A surface rich in serine and aspartate is awkward to bind: its polar groups are already content in water, and a binder must replace that water while reaching the few hydrophobic side chains among them. This is the problem posed by a site on a thioredoxin from Carnobacteriaceae. All structures and binding effects described here are computed, not measured.

The target: MKKITKLLTIFSFFLILAACQQNHQVSQAIQEINIEQVDTLPENSIVLFGKASCSACQKAKPILETVLKQENKTMYYLNFDKYTDDKYADKVSDILSTYNFSSVPTVVKIAGNHTAKETLKPSDLKQENITEVFKTFIK

The starting minibinder, 94 residues long: NDALDAANGAGSQNLSPLQLRRAIRRQLFKVMHKYGIMFDSASASESFNKLTDELLEMVLASEDDKSPREIIEENYDEVVDALKEIHAAAEAAQ

The two are predicted to dock like this:
Amino acid sequence: MKKITKLLTIFSFFLILAACQQNHQVSQAIQEINIEQVDTLPENSIVLFGKASCSACQKAKPILETVLKQENKTMYYLNFDKYTDDKYADKVSDILSTYNFSSVPTVVKIAGNHTAKETLKPSDLKQENITEVFKTFIK
Amino acid sequence: NDALDAANGAGSQNLSPLQLRRAIRRQLFKVMHKYGIMFDSASASESFNKLTDELLEMVLASEDDKSPREIIEENYDEVVDALKEIHAAAEAAQ
């Protein structure tokens, strides 16, 4: 009978829960990431690719954030304005190529093979019905 | 093993048209990054795709099996000018 070994796994489970709980008490609907983190994101992660200096991005981002809060969801944000130095040329180019976009703002739902499963293009994010479009996208 | 080496050596020149198009896009994005260009309109994306397809035709027509990088480097000033014109037109159309 192996009753004692089964109880020890419960102890590890509590440690995992405590770590997750601590991070969720300060809900951030949009979490900015570093460019190196993009390739580590799990499948079905939602990523906004944008620029802080982009007018269309500035208009879309708060609307997307409101939807995320209403739906209790999180989206990652990559701000390309932080990566203009020549040393990032290859990584920026790889992201644009890998996720198959050429303009911002672009929202991507990540597939497990590091591609875009679903995409909202700049034209999708400028529509009057952006709230309903995005609600459907993040489901 | 000589068979494994031969297969590895031949891989780069056997790219499909789709893989070549992706390589051209990657090279164009590197040029854009150097000149501080990132598009923020649908019209710029359409013009960019047209430029990409024109360069793809040049790569596919090359009798020397020139790579996307080589085709873009040989036409560098024209590519830079095209990218700058796409960007300026998109800003004006606003």

The binder lays its second helix against the target's D90 to S97, while the following loop and third helix meet the target's S102 to V104. Each mutant is compared with the parent, the best design so far.

The first mutant combines K30E, F39Y and F48R. Binder K30 forms a salt bridge with target D90, F39 rests on target S103, and F48 on target S102. It is predicted to be a far weaker hit than the parent, and no reliable bound structure emerges. Placing glutamate near D90 could cause repulsion, but the three swaps cannot be separated.

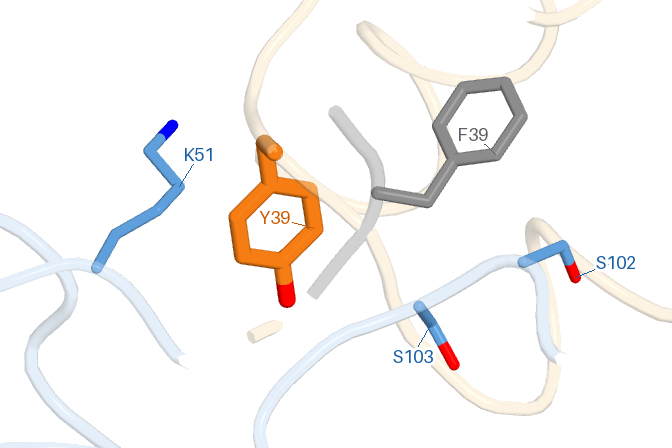
F39Y overlaid on the parent's pose near target K51, S102 and S103, with the old side chain gray, the new one orange and target residues blue. Dashes in these pictures mark polar contacts in a single prediction; the text goes by what most predictions agree on, which may be fewer bonds.

Next comes F39M alone. Besides touching target S103, this loop phenylalanine makes a backbone-to-backbone hydrogen bond with target V104. The computed verdict is strongly destabilizing, with no dependable pose. Methionine offers the same backbone groups, so the ring's shape probably helps hold the loop in position.

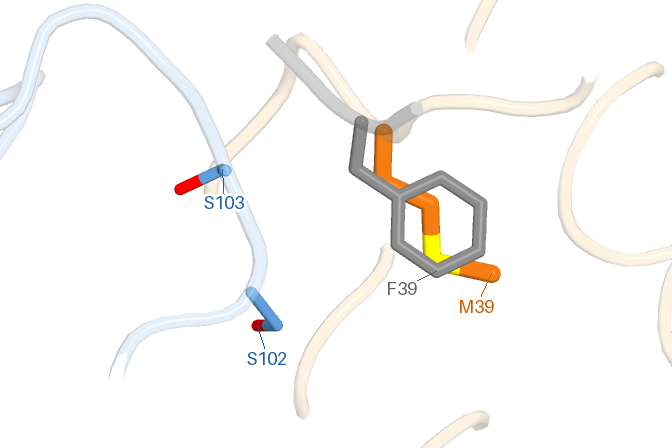
F39M beside target S102 and S103.

F29K and D40N come together. Binder F29 lies across target S93, L96, S97 and S102, and D40 against target C54 and V104. The mutant is predicted to bind much more loosely and cannot be placed with confidence. Burying a lysine against leucine is a plausible cost, though D40N may contribute.

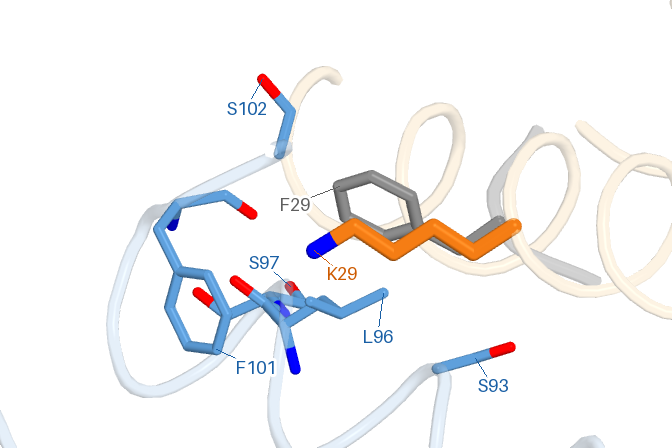
F29K overlaid on the parent's pose among target S93, L96, S97, F101 and S102.

Another mutant carries R26L, K30E and D40W. Binder R26 and K30 pair with target D94 and D90, while D40 sits by C54 and V104. It is expected to associate far less readily, and its pose is unresolved. Lost charge pairing or a tryptophan crowding the loop could each be responsible.

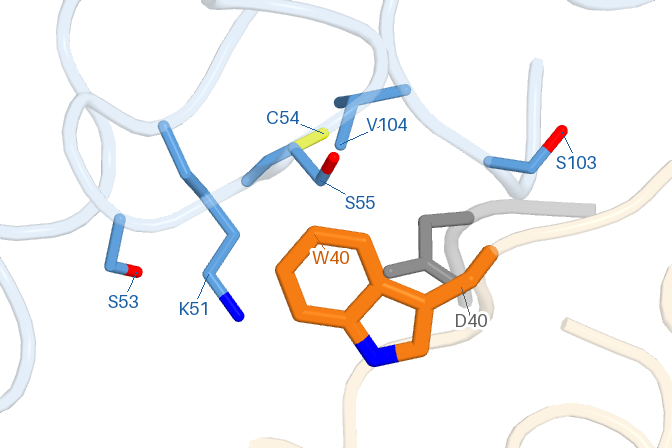
D40W overlaid on the parent's pose near target K51, C54, S103 and V104.

R26Y replaces only the arginine that pairs with target D94. Predicted affinity improves, and this mutant becomes the parent. The tyrosine lies against target S93 and D94, and binder S41 gains a backbone hydrogen bond to target S103. An exposed salt bridge competes with water, so a ring covering the helix surface may be worth more.

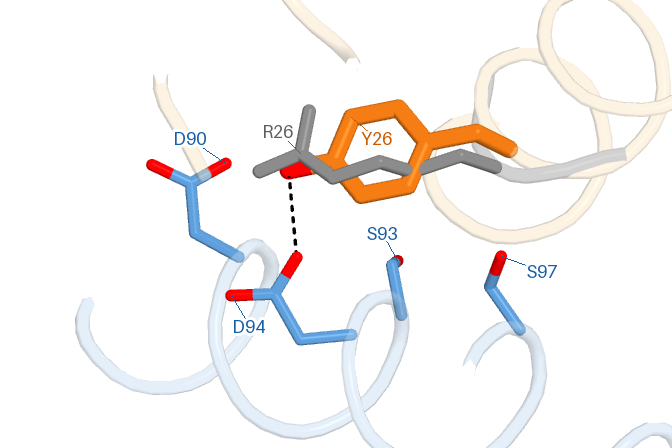
R26Y near target D90, S93, D94 and S97.

The next swaps are N1R, R25N and H33N. Binder N1 grazes target D94, R25 hydrogen-bonds to N100, and H33 bonds to the Y83 backbone while touching T84, A89 and V92. The prediction is a much weaker hit. R1 gains a salt bridge with D94 and a hydrogen bond to target T98, and the binder loop adds contacts, but N25 loses hold of the target and N33 keeps only A89 and V92. The shorter side chains apparently give up more than is gained.

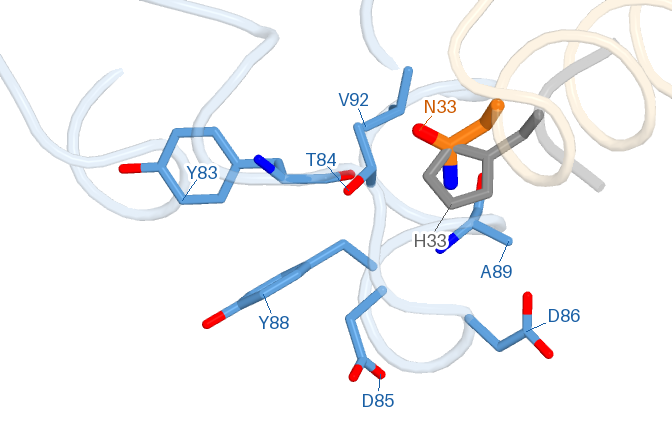
H33N near target Y83, T84, A89 and V92.

R22L is paired with S45A. Binder R22 just brushes target S97, whereas S45 hydrogen-bonds to target S102 and S103. The pair is computed to be strongly destabilizing. L22 makes no lasting contact, A45 only skims the serines, and binder S41 loses its bond to S103. Those missing hydrogen bonds may explain the drop in this parent.

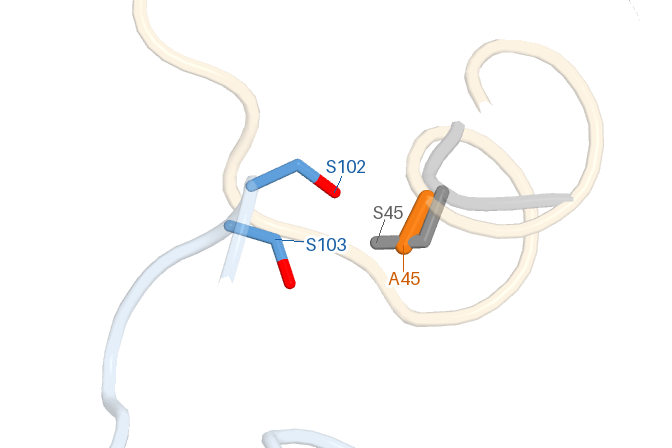
S45A beside target S102 and S103.

R22S alone shortens the arginine that brushes target S97. The mutant is predicted to bind about as tightly as the parent, which is retained. S22 has no stable contact, and binder N1 picks up a hydrogen bond to target D94. The arginine seems to contribute little.

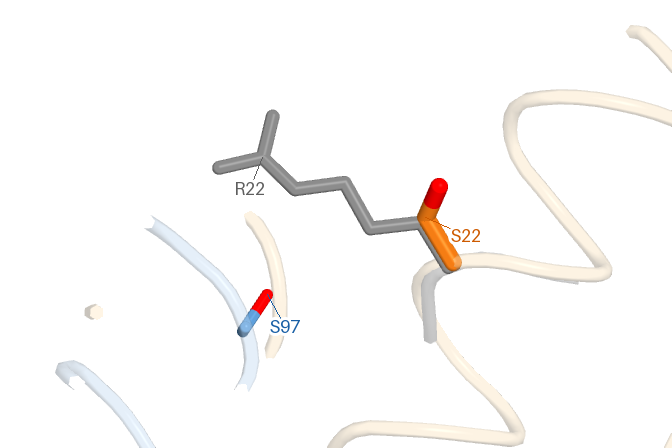
R22S near target S97.

Y26R, H33F and S45A follow. Binder Y26 covers target S93 and D94, H33 bonds to the Y83 backbone, and S45 to S102 and S103. Modelled association is far poorer. R26 restores its salt bridge and F33 spreads further, reaching target D85 and Y88, but the hydrogen bonds from binder positions 33, 41 and 45 vanish. Broader packing does not rescue this combination, which also undoes the helpful R26Y.

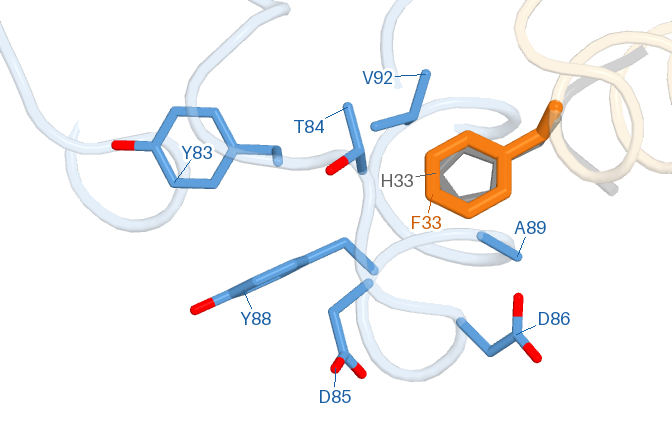
H33F among target Y83, T84, D85, Y88, A89 and V92.

R25V changes the arginine that hydrogen-bonds to target N100. Predicted affinity worsens sharply, leaving no trustworthy pose. Valine lacks both the reach and the hydrogen-bond donors, and the earlier asparagine also lost contact, so length probably matters along with polarity.

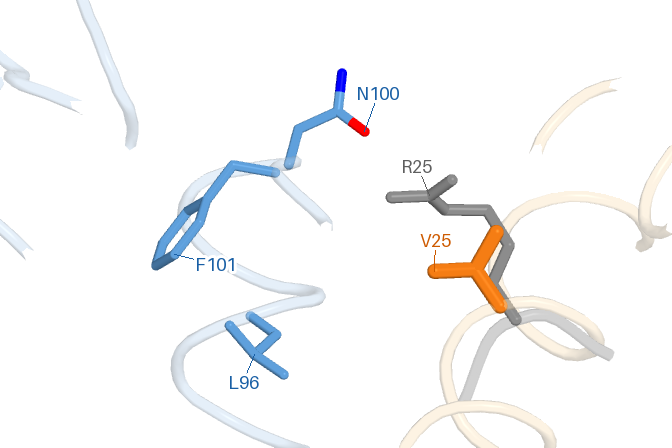
R25V near target L96, N100 and F101.

S45A now appears with N49D and E91K. Binder S45 bonds to target S102 and S103, while N49 and E91 have no regular target contact. This is predicted to be a stronger hit, and all three swaps pass into the new parent. A45 only skims the serines and D49 and K91 make no steady contact, but binder F39 and D40 gain backbone hydrogen bonds to S103. The loop may settle differently, compensating for the missing hydroxyl. No single swap can take the credit, but losing S45 is evidently tolerable in some settings.

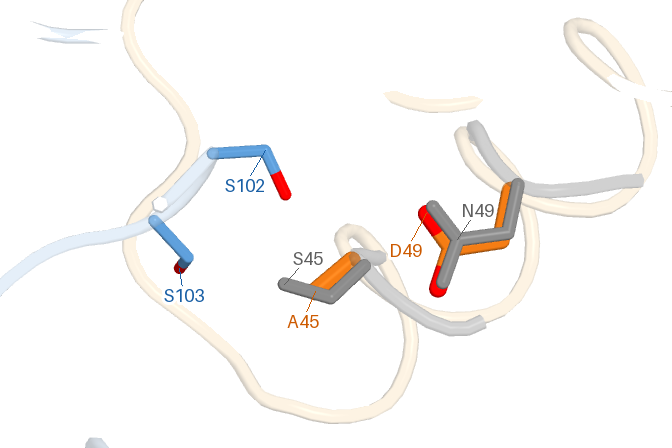
S45A and N49D, with target S102 and S103.

R22L is tried alone on this parent, where the arginine still grazes target S97. The computed verdict is neutral, and the swap is dropped. L22 holds no contact, although binder M38 gains a backbone hydrogen bond to target K51 and A42 meets target S123. As with serine, position 22 looks permissive.

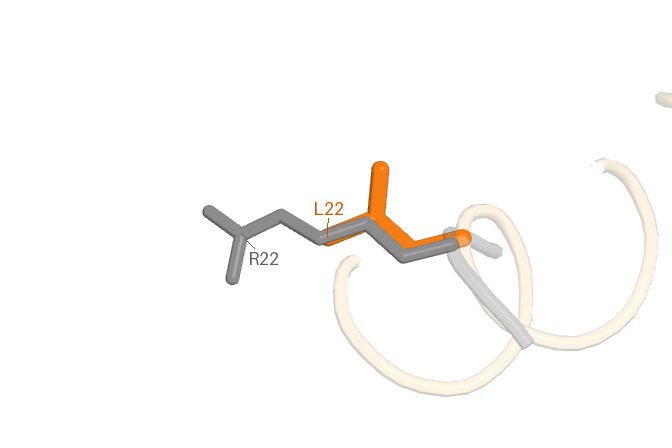
R22L, with no target residue close enough to draw.

A7L, S12P and A61G alter binder residues that do not engage the target. The mutant is expected to bind much like the parent, which stays. The new residues make no lasting contacts either, consistent with their lying outside the interface.

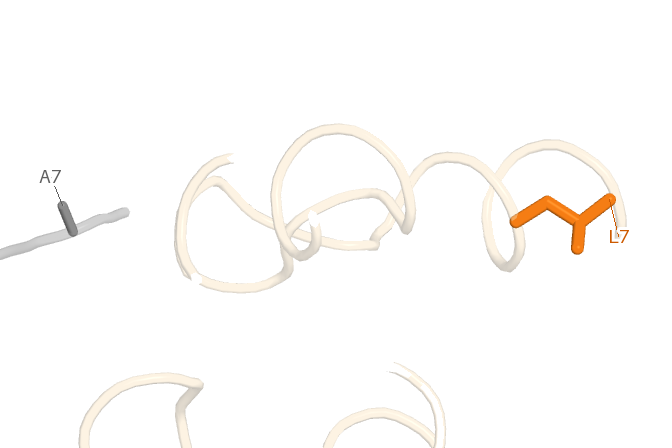
A7L, with the parent overlaid on the mutant's pose and no target residue close enough to draw.

G9E and V31I, in the binder's first and second helices, also change residues with no steady target contact. This mutant is predicted to associate more readily and becomes the parent. Neither new side chain engages the target, yet binder D40 gains a salt bridge with target K51, M38 a backbone hydrogen bond to K51, and A42 a contact with S123. The last two also arose with the neutral R22L, so the contacts do not fully explain the gain. Glutamate favors helices more than glycine does, and isoleucine might improve internal packing, but neither effect is isolated.

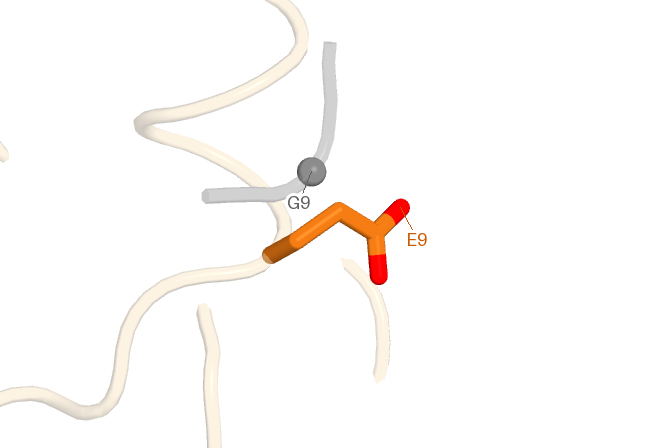
G9E, with no target residue close enough to draw.

A45E lengthens the binder residue that skims target S102 and S103. Predicted affinity is roughly maintained, and the parent is kept. E45 packs against S103, but binder R25 loses its bond to the target F101 backbone and D40 its salt bridge with K51. Gains and losses may cancel.

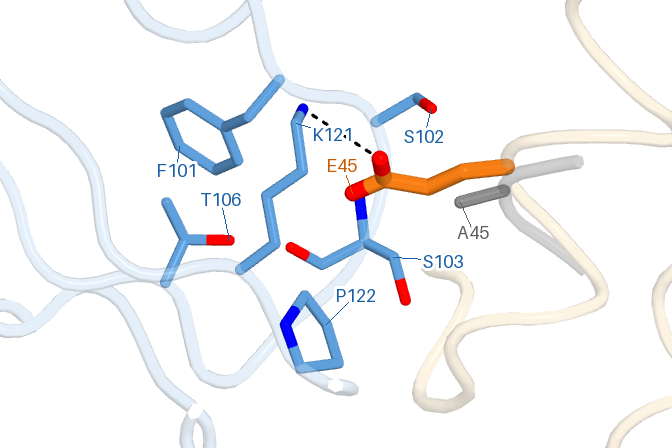
A45E near target F101, S102, S103 and K121.

A42N is combined with F48K. Binder A42 touches target S123, and F48 rests on S102. The prediction is a far weaker hit with no credible pose. Both mutants that put a positive charge in place of F48 fare badly, suggesting the ring matters, though each carries other swaps.

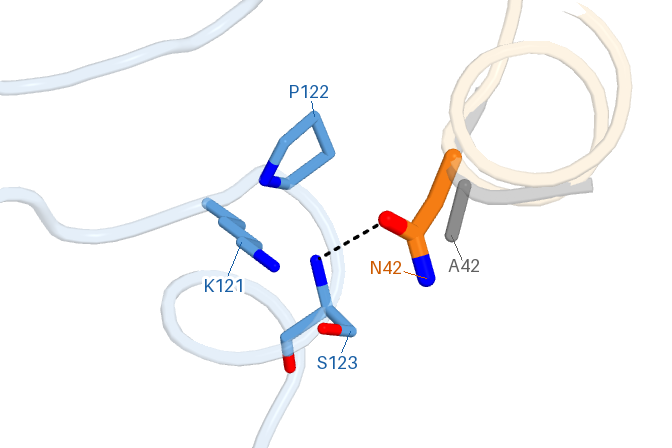
A42N near target K121, P122 and S123.

The best design overall carries G9E, R26Y, V31I, S45A, N49D and E91K. It is predicted to bind far better than the start, with a confidently modelled interface.

Its sequence: NDALDAANEAGSQNLSPLQLRRAIRYQLFKIMHKYGIMFDSASAAESFDKLTDELLEMVLASEDDKSPREIIEENYDEVVDALKEIHAAAKAAQ

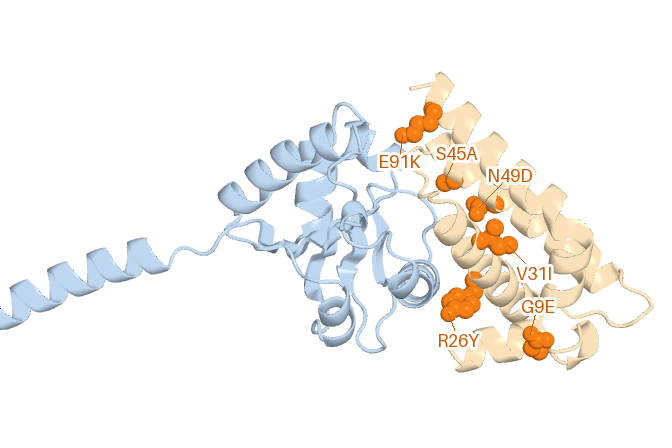
The final complex, with the target pale blue, the binder pale orange and side chains that differ from the start as orange spheres.

For this target, the predictions favor a long hydrogen-bond donor at binder position 25, reaching target N100 and the F101 backbone; tyrosine at 26, covering S93 and D94; and phenylalanine at 39, in a loop whose backbone bonds to S103 and V104. Single swaps support these choices. Combined swaps suggest, less firmly, keeping binder F29 over target L96, H33 bonded to the Y83 backbone, D40 near K51 and F48 on S102. Binder M38, never varied, supplies hydrophobic packing against target F80, L96 and V104.

The predictions argue against shortening R25 or replacing F39 with methionine, and more tentatively against positive charge at 29 or 48, negative charge at 30 and bulk at 40. Position 22 is forgiving, while the best choice at 45 seems to depend on the rest of the binder. Binder K91 ends up near the like-charged target K51, so it is not necessarily a feature to copy. Overall, the modelled site prefers rings laid over its polar surface and a loop held in place for backbone hydrogen bonds.